# Nanobody design review: a Sphingomonas MarR-type target

The target was a MarR-type helix-turn-helix domain-containing protein from Sphingomonas, possibly represented here by a single domain.

Target sequence: MFVEPRWDMLLDLYVARLKELKISVSSLCVAANIPTTTALRHIAELVQHGEIKRTPDPTDQRRAFLDLSDHTFARMNDWIDHCL

Starting nanobody: QVQLQESGGGLVQAGGSLRLSCAASGNIFIIASIGWYRQAPGKERELVAGIIGTRFTLYADSVKGRFTISRDNAKNTVYLQMNSLKPEDTAVYYCAVSSYYSFLRTGRPHYWGQGTQVTVSS

Predicted complex (target, then binder):
């Protein structure tokens, strides 16, 4: 069975959203357990396609936070209800 | 299209163990979730154990500490190790999978196996 890192990233952000936790770009890359350049590319793709939102940290220019878009959060709720 | 085949059910005495297997075949390149469900006569189907993505596992409270879900990605197979079995564990056990592509394509195939009977005698 194949693993999809973007699915795990969306799941990590979904859980964070439910817990009202902020997740940084670097934390998500570490959690993905894949090469950092690959993880950053996946994150950029998800942002470009509107699945997640990137917000710079106003107190630290080297840090940005990630969150699901409201659209993706709603789709994941719907998917979880039908698959679990 | 995905096909699932359960095996490993049977009759066992209370306190015994069984290991269920679910072999997946067909076009299952990316799995979003895998679960074991059970349905006893006259009751609704309930989730027993599940794996979501690579890192999230969950268990029904009634089986925590006794059952373990695992998978072998090379064999496209999911296992349910059932220890310390009780008569109330008697049910038809089903495995089910959802693919990542059903999320991407808005289709929602939830593929189910045919089921395997587990009977626990006192």

The target site comprised the N-terminal loop from Met1 to Glu4, a helical surface bearing Trp7, Asp8, Leu11 and Asp12, and a C-terminal stretch around Trp79. Numbering is sequential along each chain and follows no antibody scheme.

All structures were modelled, and the binding effects estimated from them have not been tested experimentally. Each design was made from and compared with the running best, initially the starting nanobody.

## 1. Leu104Asp

Leu104 in CDR3 only grazed target Arg75. Replacing it with aspartate gave a predicted gain and a new running best. Asp104 made no lasting contact, and binder Phe29 and Asn73 lost contacts with the target's N-terminus. The contacts did not explain the gain, though an acid may suit the vicinity of target Arg75.

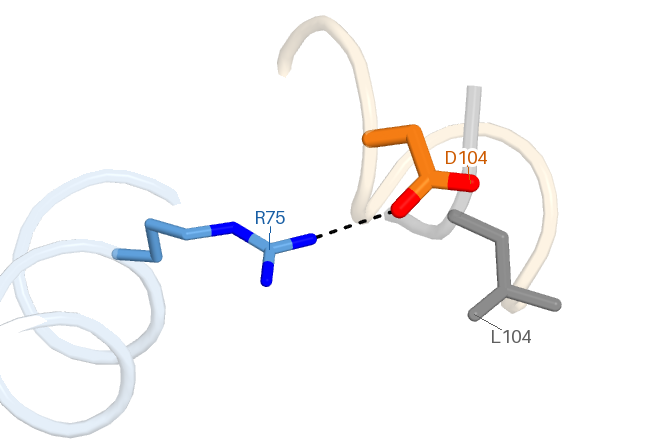
Leu104Asp beside target Arg75, with the old side chain gray, the new one orange and target residues blue. Only one of the repeated predictions is pictured each time, with dashes for its possible hydrogen bonds; the text goes by what most predictions agree on, which may be fewer bonds.

## 2. Ala32Leu and Thr106Phe

Ala32 in CDR1 lay against target Trp7 and Trp79, with a backbone hydrogen bond to Trp7, while Thr106 in CDR3 brushed Trp79. The calculation strongly disfavored the pair and gave no reliable binding arrangement. Leucine may have crowded the tryptophans, but neither substitution was isolated.

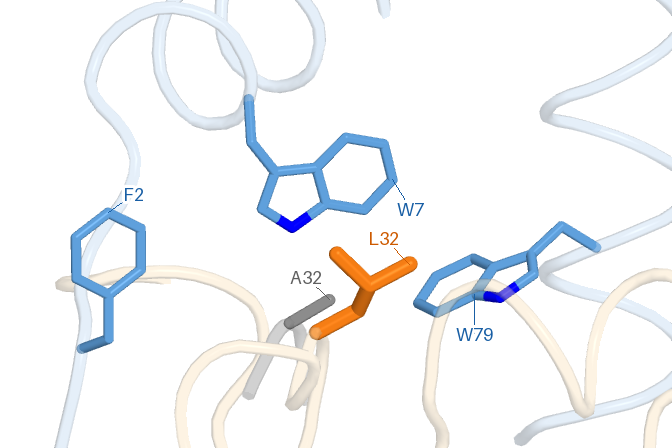
Ala32Leu with target Phe2, Trp7 and Trp79.

## 3. Thr54Leu and Gly107Tyr

Thr54 in CDR2 hydrogen-bonded to target Asp8 through both backbone and side chain. Gly107 in CDR3 lightly touched target Trp79, His82 and Cys83. The predicted loss was large, and the nanobody could not be placed with confidence. Removing the hydroxyl, adding a bulky ring or both could have been responsible.

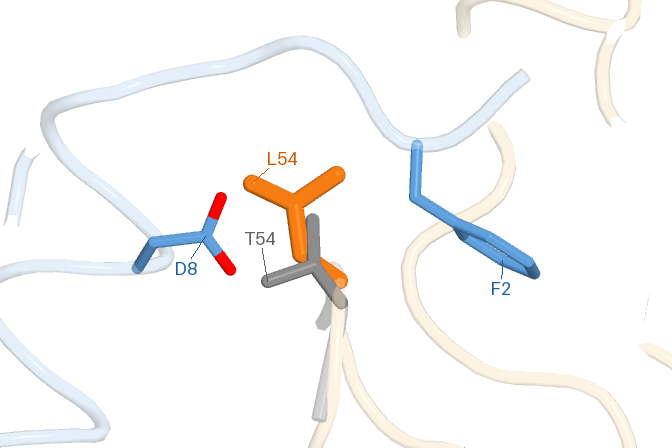
Thr54Leu with target Phe2 and Asp8.

## 4. Arg105Leu

Arg105 in CDR3 had no consistent partner on the target. With leucine there, the modelled interaction got much weaker, and no dependable complex emerged. Direct contacts offered no explanation.

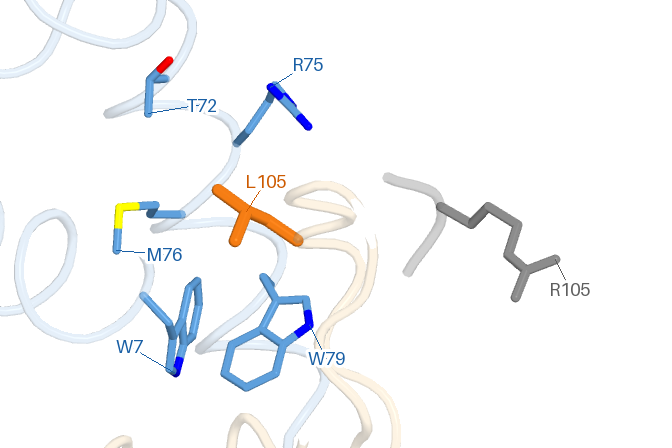
Arg105Leu laid onto the earlier pose, with target Trp7, Thr72, Arg75, Met76 and Trp79.

## 5. Tyr100Lys

Tyr100 in CDR3 rested against target Glu4. Lysine was disfavored by the calculation, although it kept that contact and added a salt bridge to Glu4. A charge pair, which must compete with water, may have been worth less here than a broad aromatic surface.

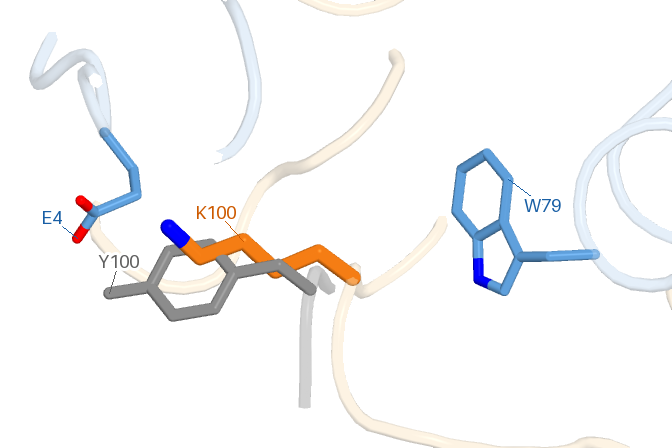
Tyr100Lys with target Glu4 and Trp79.

## 6. Ser98Val

Ser98 in CDR3 sat against target Trp79. Valine brought a predicted loss. It only skimmed the tryptophan, and framework Tyr37 lost its hydrogen bond to the target's Cys83 backbone, though binder Leu58 reached target Leu84. The branched side chain may have fitted poorly in serine's space.

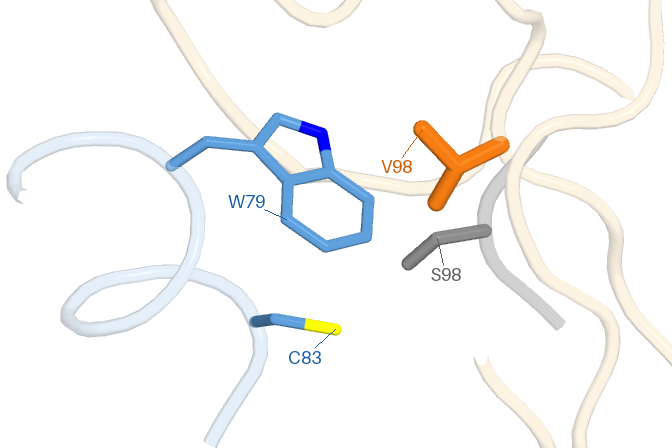
Ser98Val with target Trp79 and Cys83.

## 7. Gly53Val

Gly53 in CDR2 made glancing contact with target Phe2, Trp7, Asp8 and Leu11. Valine was heavily disfavored by the calculation, leaving the binding geometry uncertain. This position probably lacked room for valine or needed a backbone shape best adopted by glycine.

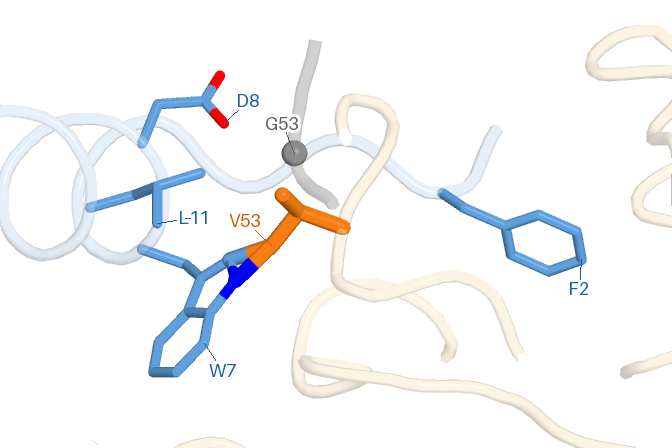
Gly53Val with target Phe2, Trp7, Asp8 and Leu11.

## 8. Ser33Asn and Phe56Tyr

Ser33 in CDR1 brushed target Trp79 and Cys83, and Phe56 in CDR2 leaned on target Val15. The modelled interaction was essentially unchanged, so the pair was not kept.

Asn33 met both target tryptophans and hydrogen-bonded to Trp7. Tyr56 spanned target Leu11, Asp12 and Val15, hydrogen-bonding to Asp12. However, binder Ala32 lost its bond to Trp7 and its contact with Trp79, which may have offset the additions.

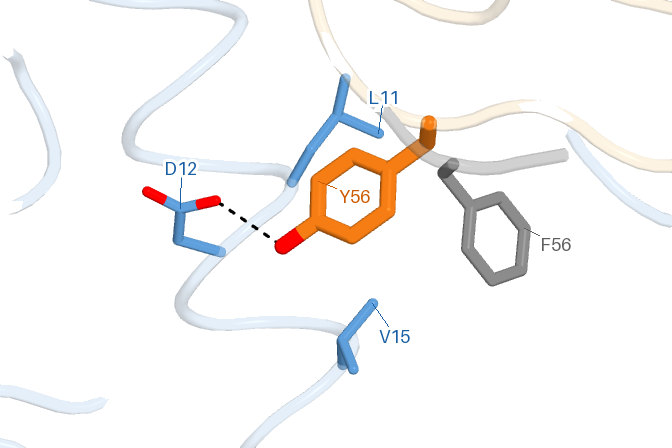
Phe56Tyr with target Leu11, Asp12 and Val15.

## 9. Tyr100Pro

Proline replaced the CDR3 tyrosine that lay against target Glu4. A large predicted loss followed, with no credible placement of the binder. Like lysine, proline removed the aromatic ring, and its constrained backbone may also have distorted the loop.

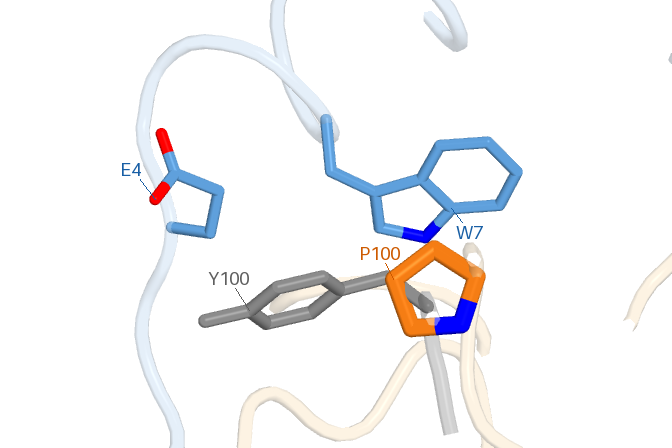
Tyr100Pro with target Glu4 and Trp7.

## 10. Ser99Glu

Ser99 in CDR3 made only marginal contact with target Trp79. The calculation favored glutamate, which joined Asp104 in the running best. Glu99 formed a backbone hydrogen bond to Trp79, while binder Phe29, Arg55 and Leu58 gained contacts with target Phe2, Asp8 and Leu84, respectively. With no salt bridge from Glu99, the benefit may have come from better seating of the loops.

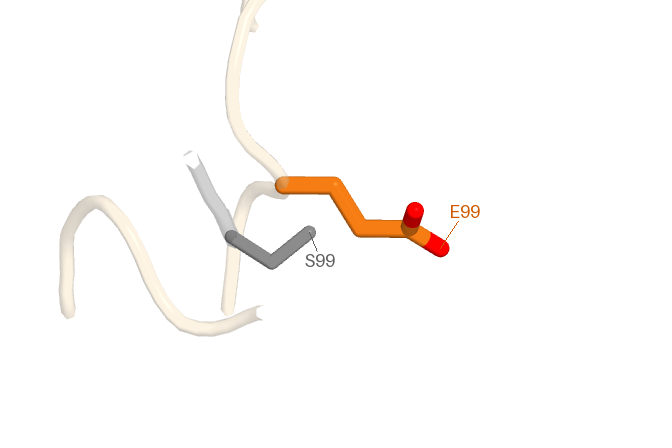
Ser99Glu, with no target residue near enough to be drawn.

## 11. Ile28Thr

Ile28 in CDR1 grazed target Phe2. Threonine made the modelled interaction weaker. It pressed more closely on Phe2, but binder Phe29 lost its contact there, Arg71 its hydrogen bond to that residue's backbone, and Asn73 its packing against target Met1. One closer contact apparently came at its neighbors' expense.

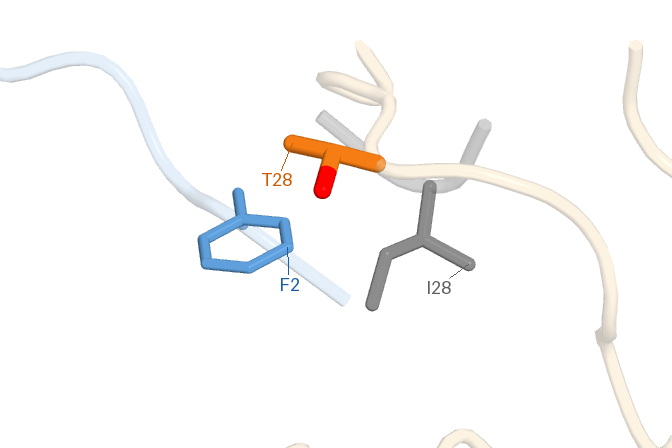
Ile28Thr near target Phe2, with the old binder laid onto the new pose.

## 12. Ser102Tyr and Pro109Ser

In CDR3, Ser102 lightly touched target Arg75, and Pro109 had no regular contact. Together the substitutions produced a large predicted loss. The nanobody shifted, with Tyr102 against target Trp79 and Ser109 unengaged, and binder Ala32 lost its hold on both target tryptophans. The new ring may have displaced CDR1, or losing proline may have loosened CDR3.

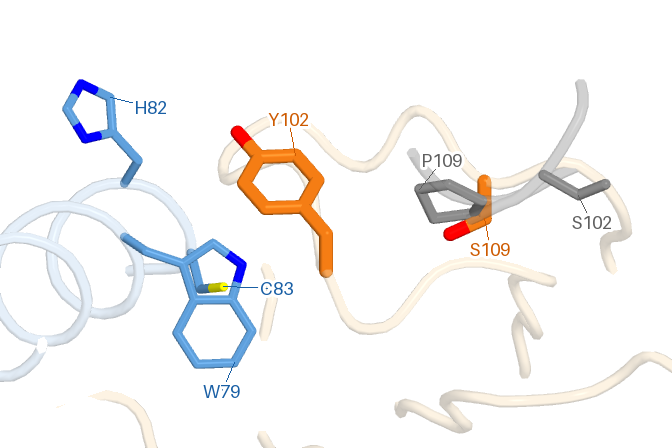
Ser102Tyr and Pro109Ser near target Trp79, His82 and Cys83, with the old binder laid onto the new pose.

## 13. Gly35Asp and Tyr101Ile

Gly35 in CDR1 made no sustained contact, whereas Tyr101 in CDR3 nestled among target Trp7, Arg75, Met76 and Trp79. This design was strongly disfavored by the calculation and yielded no trustworthy complex. Losing the well-surrounded ring was a plausible cause, though aspartate could also have disturbed the nanobody's fold.

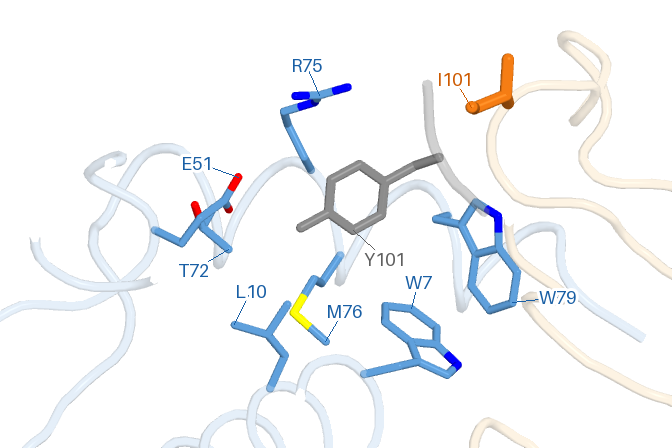
Tyr101Ile laid onto the earlier pose, with target residues including Trp7, Arg75, Met76 and Trp79.

## 14. Ala32Leu and Gly107Asp

Ala32 in CDR1 still contacted both target tryptophans, and Gly107 in CDR3 now shared a backbone-to-backbone hydrogen bond with target Trp79. The modelled interaction became far weaker, with no well-defined arrangement. As in designs 2 and 3, enlarging these small residues may have prevented a close approach, although neither was ever changed alone.

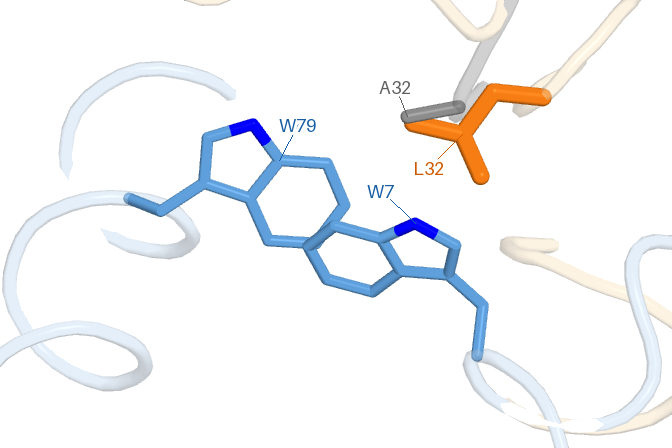
Ala32Leu with target Trp7 and Trp79.

## 15. Ser98Gly

This substitution removed the CDR3 serine side chain that rested on target Trp79. The result was a predicted loss, and Gly98 made no persistent contact. Taken with valine, this suggested that serine's size or hydroxyl helped maintain contact with the tryptophan.

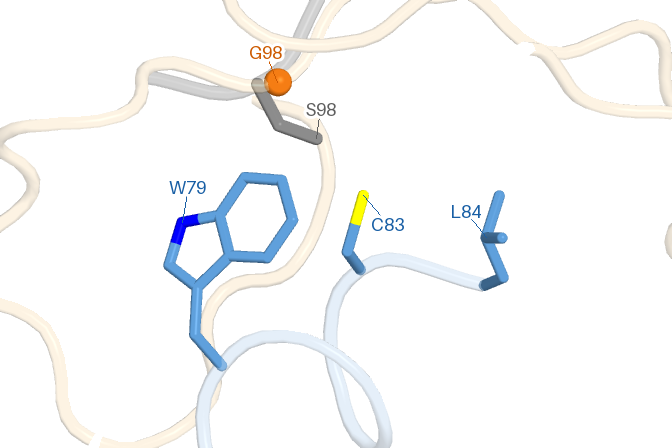
Ser98Gly with target Trp79, Cys83 and Leu84.

## 16. Thr54Ser and Phe56Tyr

In CDR2, Thr54 contacted target Val3 and hydrogen-bonded to Asp8, while Phe56 covered target Leu11, Asp12 and Val15. The modelled interaction got stronger, and both substitutions entered the running best.

Ser54 gave up the Val3 contact but preserved the bonds to Asp8. Tyr56 stayed against Leu11 and Val15 and added a hydrogen bond to Asp12. Offering each target acid a hydroxyl probably helped, though neither substitution could be credited alone.

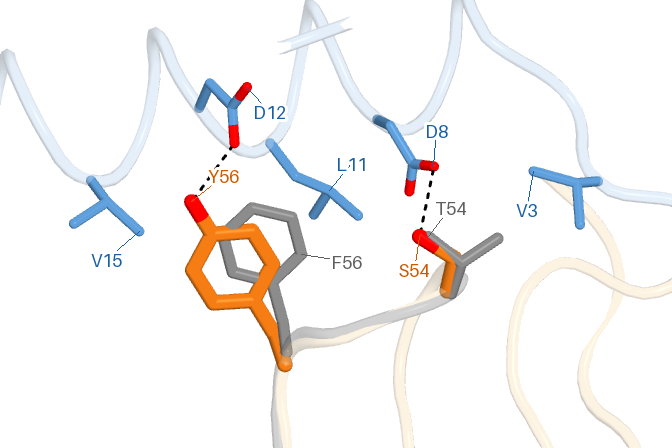
Thr54Ser and Phe56Tyr with target Val3, Asp8, Leu11, Asp12 and Val15.

## 17. Arg105Leu

In the updated running best, Arg105 in CDR3 skimmed target Arg75 and Trp79. Leucine again caused a large predicted loss. It settled against target Asp78 and CDR1 gained some contacts, but binder Phe29 and Arg71 lost interactions with target Phe2, as did Ile52 with target Trp7. Both leucine designs suggested an indirect role for arginine, perhaps in loop shape or charge balance.

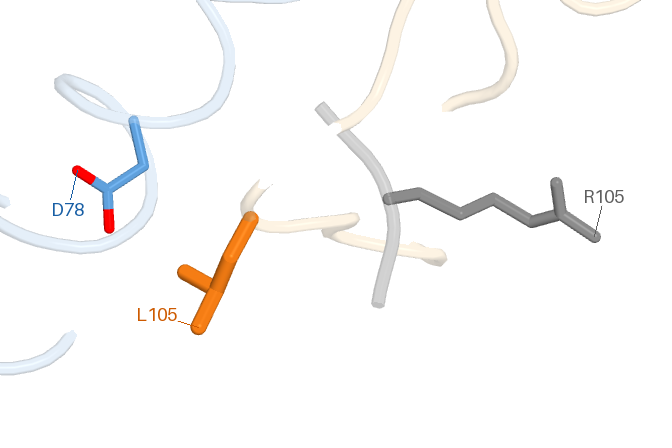
Arg105Leu near target Asp78, with the old binder laid onto the new pose.

## 18. Thr106Ile

Thr106 in CDR3 had come to rest on target His82. The calculation disfavored isoleucine, which left His82 and only brushed target Asp78 and Cys83. Binder Tyr101 also lost a hydrogen bond to target Glu51. A small polar residue may fit better here, consistent with design 2.

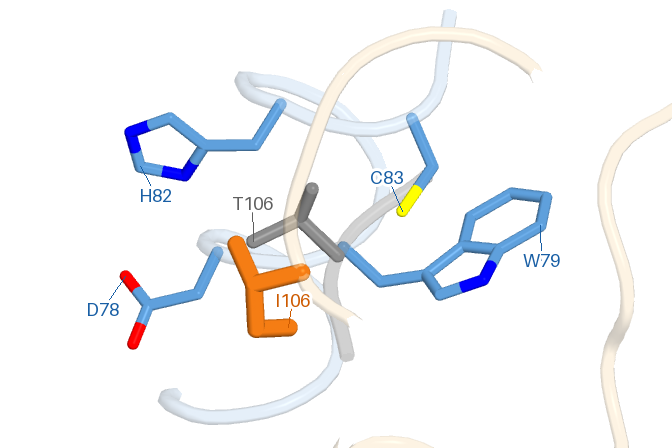
Thr106Ile with target Asp78, Trp79, His82 and Cys83.

## 19. Ile52Leu and Tyr101Arg

Ile52 in CDR2 contacted target Trp7, Leu11, Trp79 and Cys83. Tyr101 in CDR3 met target Trp7, Arg75, Met76 and Trp79 and hydrogen-bonded to Glu51. Changing both led to a predicted loss. Leu52 retained only Leu11 and Trp79, and Arg101 found no stable partner. Poorer coverage of the tryptophans was a likely cause, with each substitution's share unresolved.

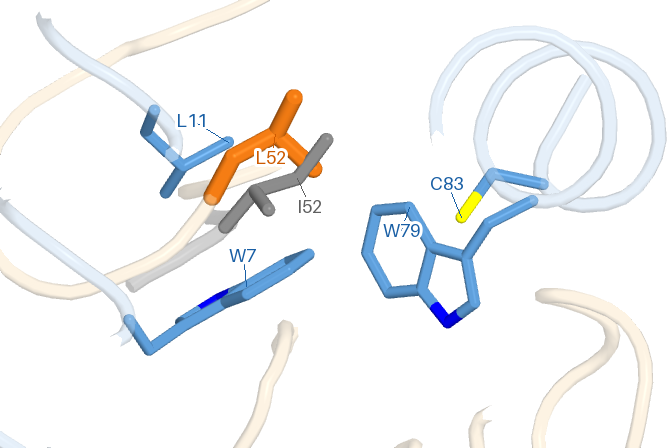
Ile52Leu with target Trp7, Leu11, Trp79 and Cys83.

## The overall best and the target's preferences

Design 16 was the overall best, carrying Thr54Ser, Phe56Tyr, Ser99Glu and Leu104Asp. Its predicted gain over the start was large, and its interface was modelled with moderate confidence.

Final nanobody: QVQLQESGGGLVQAGGSLRLSCAASGNIFIIASIGWYRQAPGKERELVAGIIGSRYTLYADSVKGRFTISRDNAKNTVYLQMNSLKPEDTAVYYCAVSEYYSFDRTGRPHYWGQGTQVTVSS

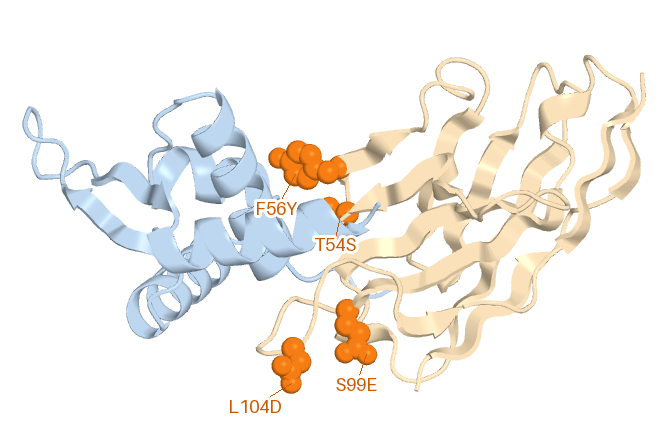
The final complex, with the target pale blue, the binder pale orange and side chains that differ from the start as orange spheres.

The predictions favored covering target Trp7 and Trp79 with a small Ala32, an aliphatic Ile52 and an aromatic Tyr101. At target Asp8 and Asp12, they favored hydroxyls on binder Ser54 and Tyr56, alongside salt bridges from Arg55. These preferences rested on contacts and paired substitutions. Binder Phe29, Arg71, Asn73 and Asn76 held the target's N-terminus, while the backbones of Glu99, Gly107 and Arg108 bonded to target Trp79 or His82.

Single substitutions supported glycine at binder position 53, serine at 98, tyrosine at 100, threonine at 106 and acids at 99 and 104. They also supported keeping Ile28 and Arg105 despite their sparse contacts. The calculations argued against added bulk at 53, and probably at 32 and 107, and against gaining one local contact at the cost of the surrounding interface.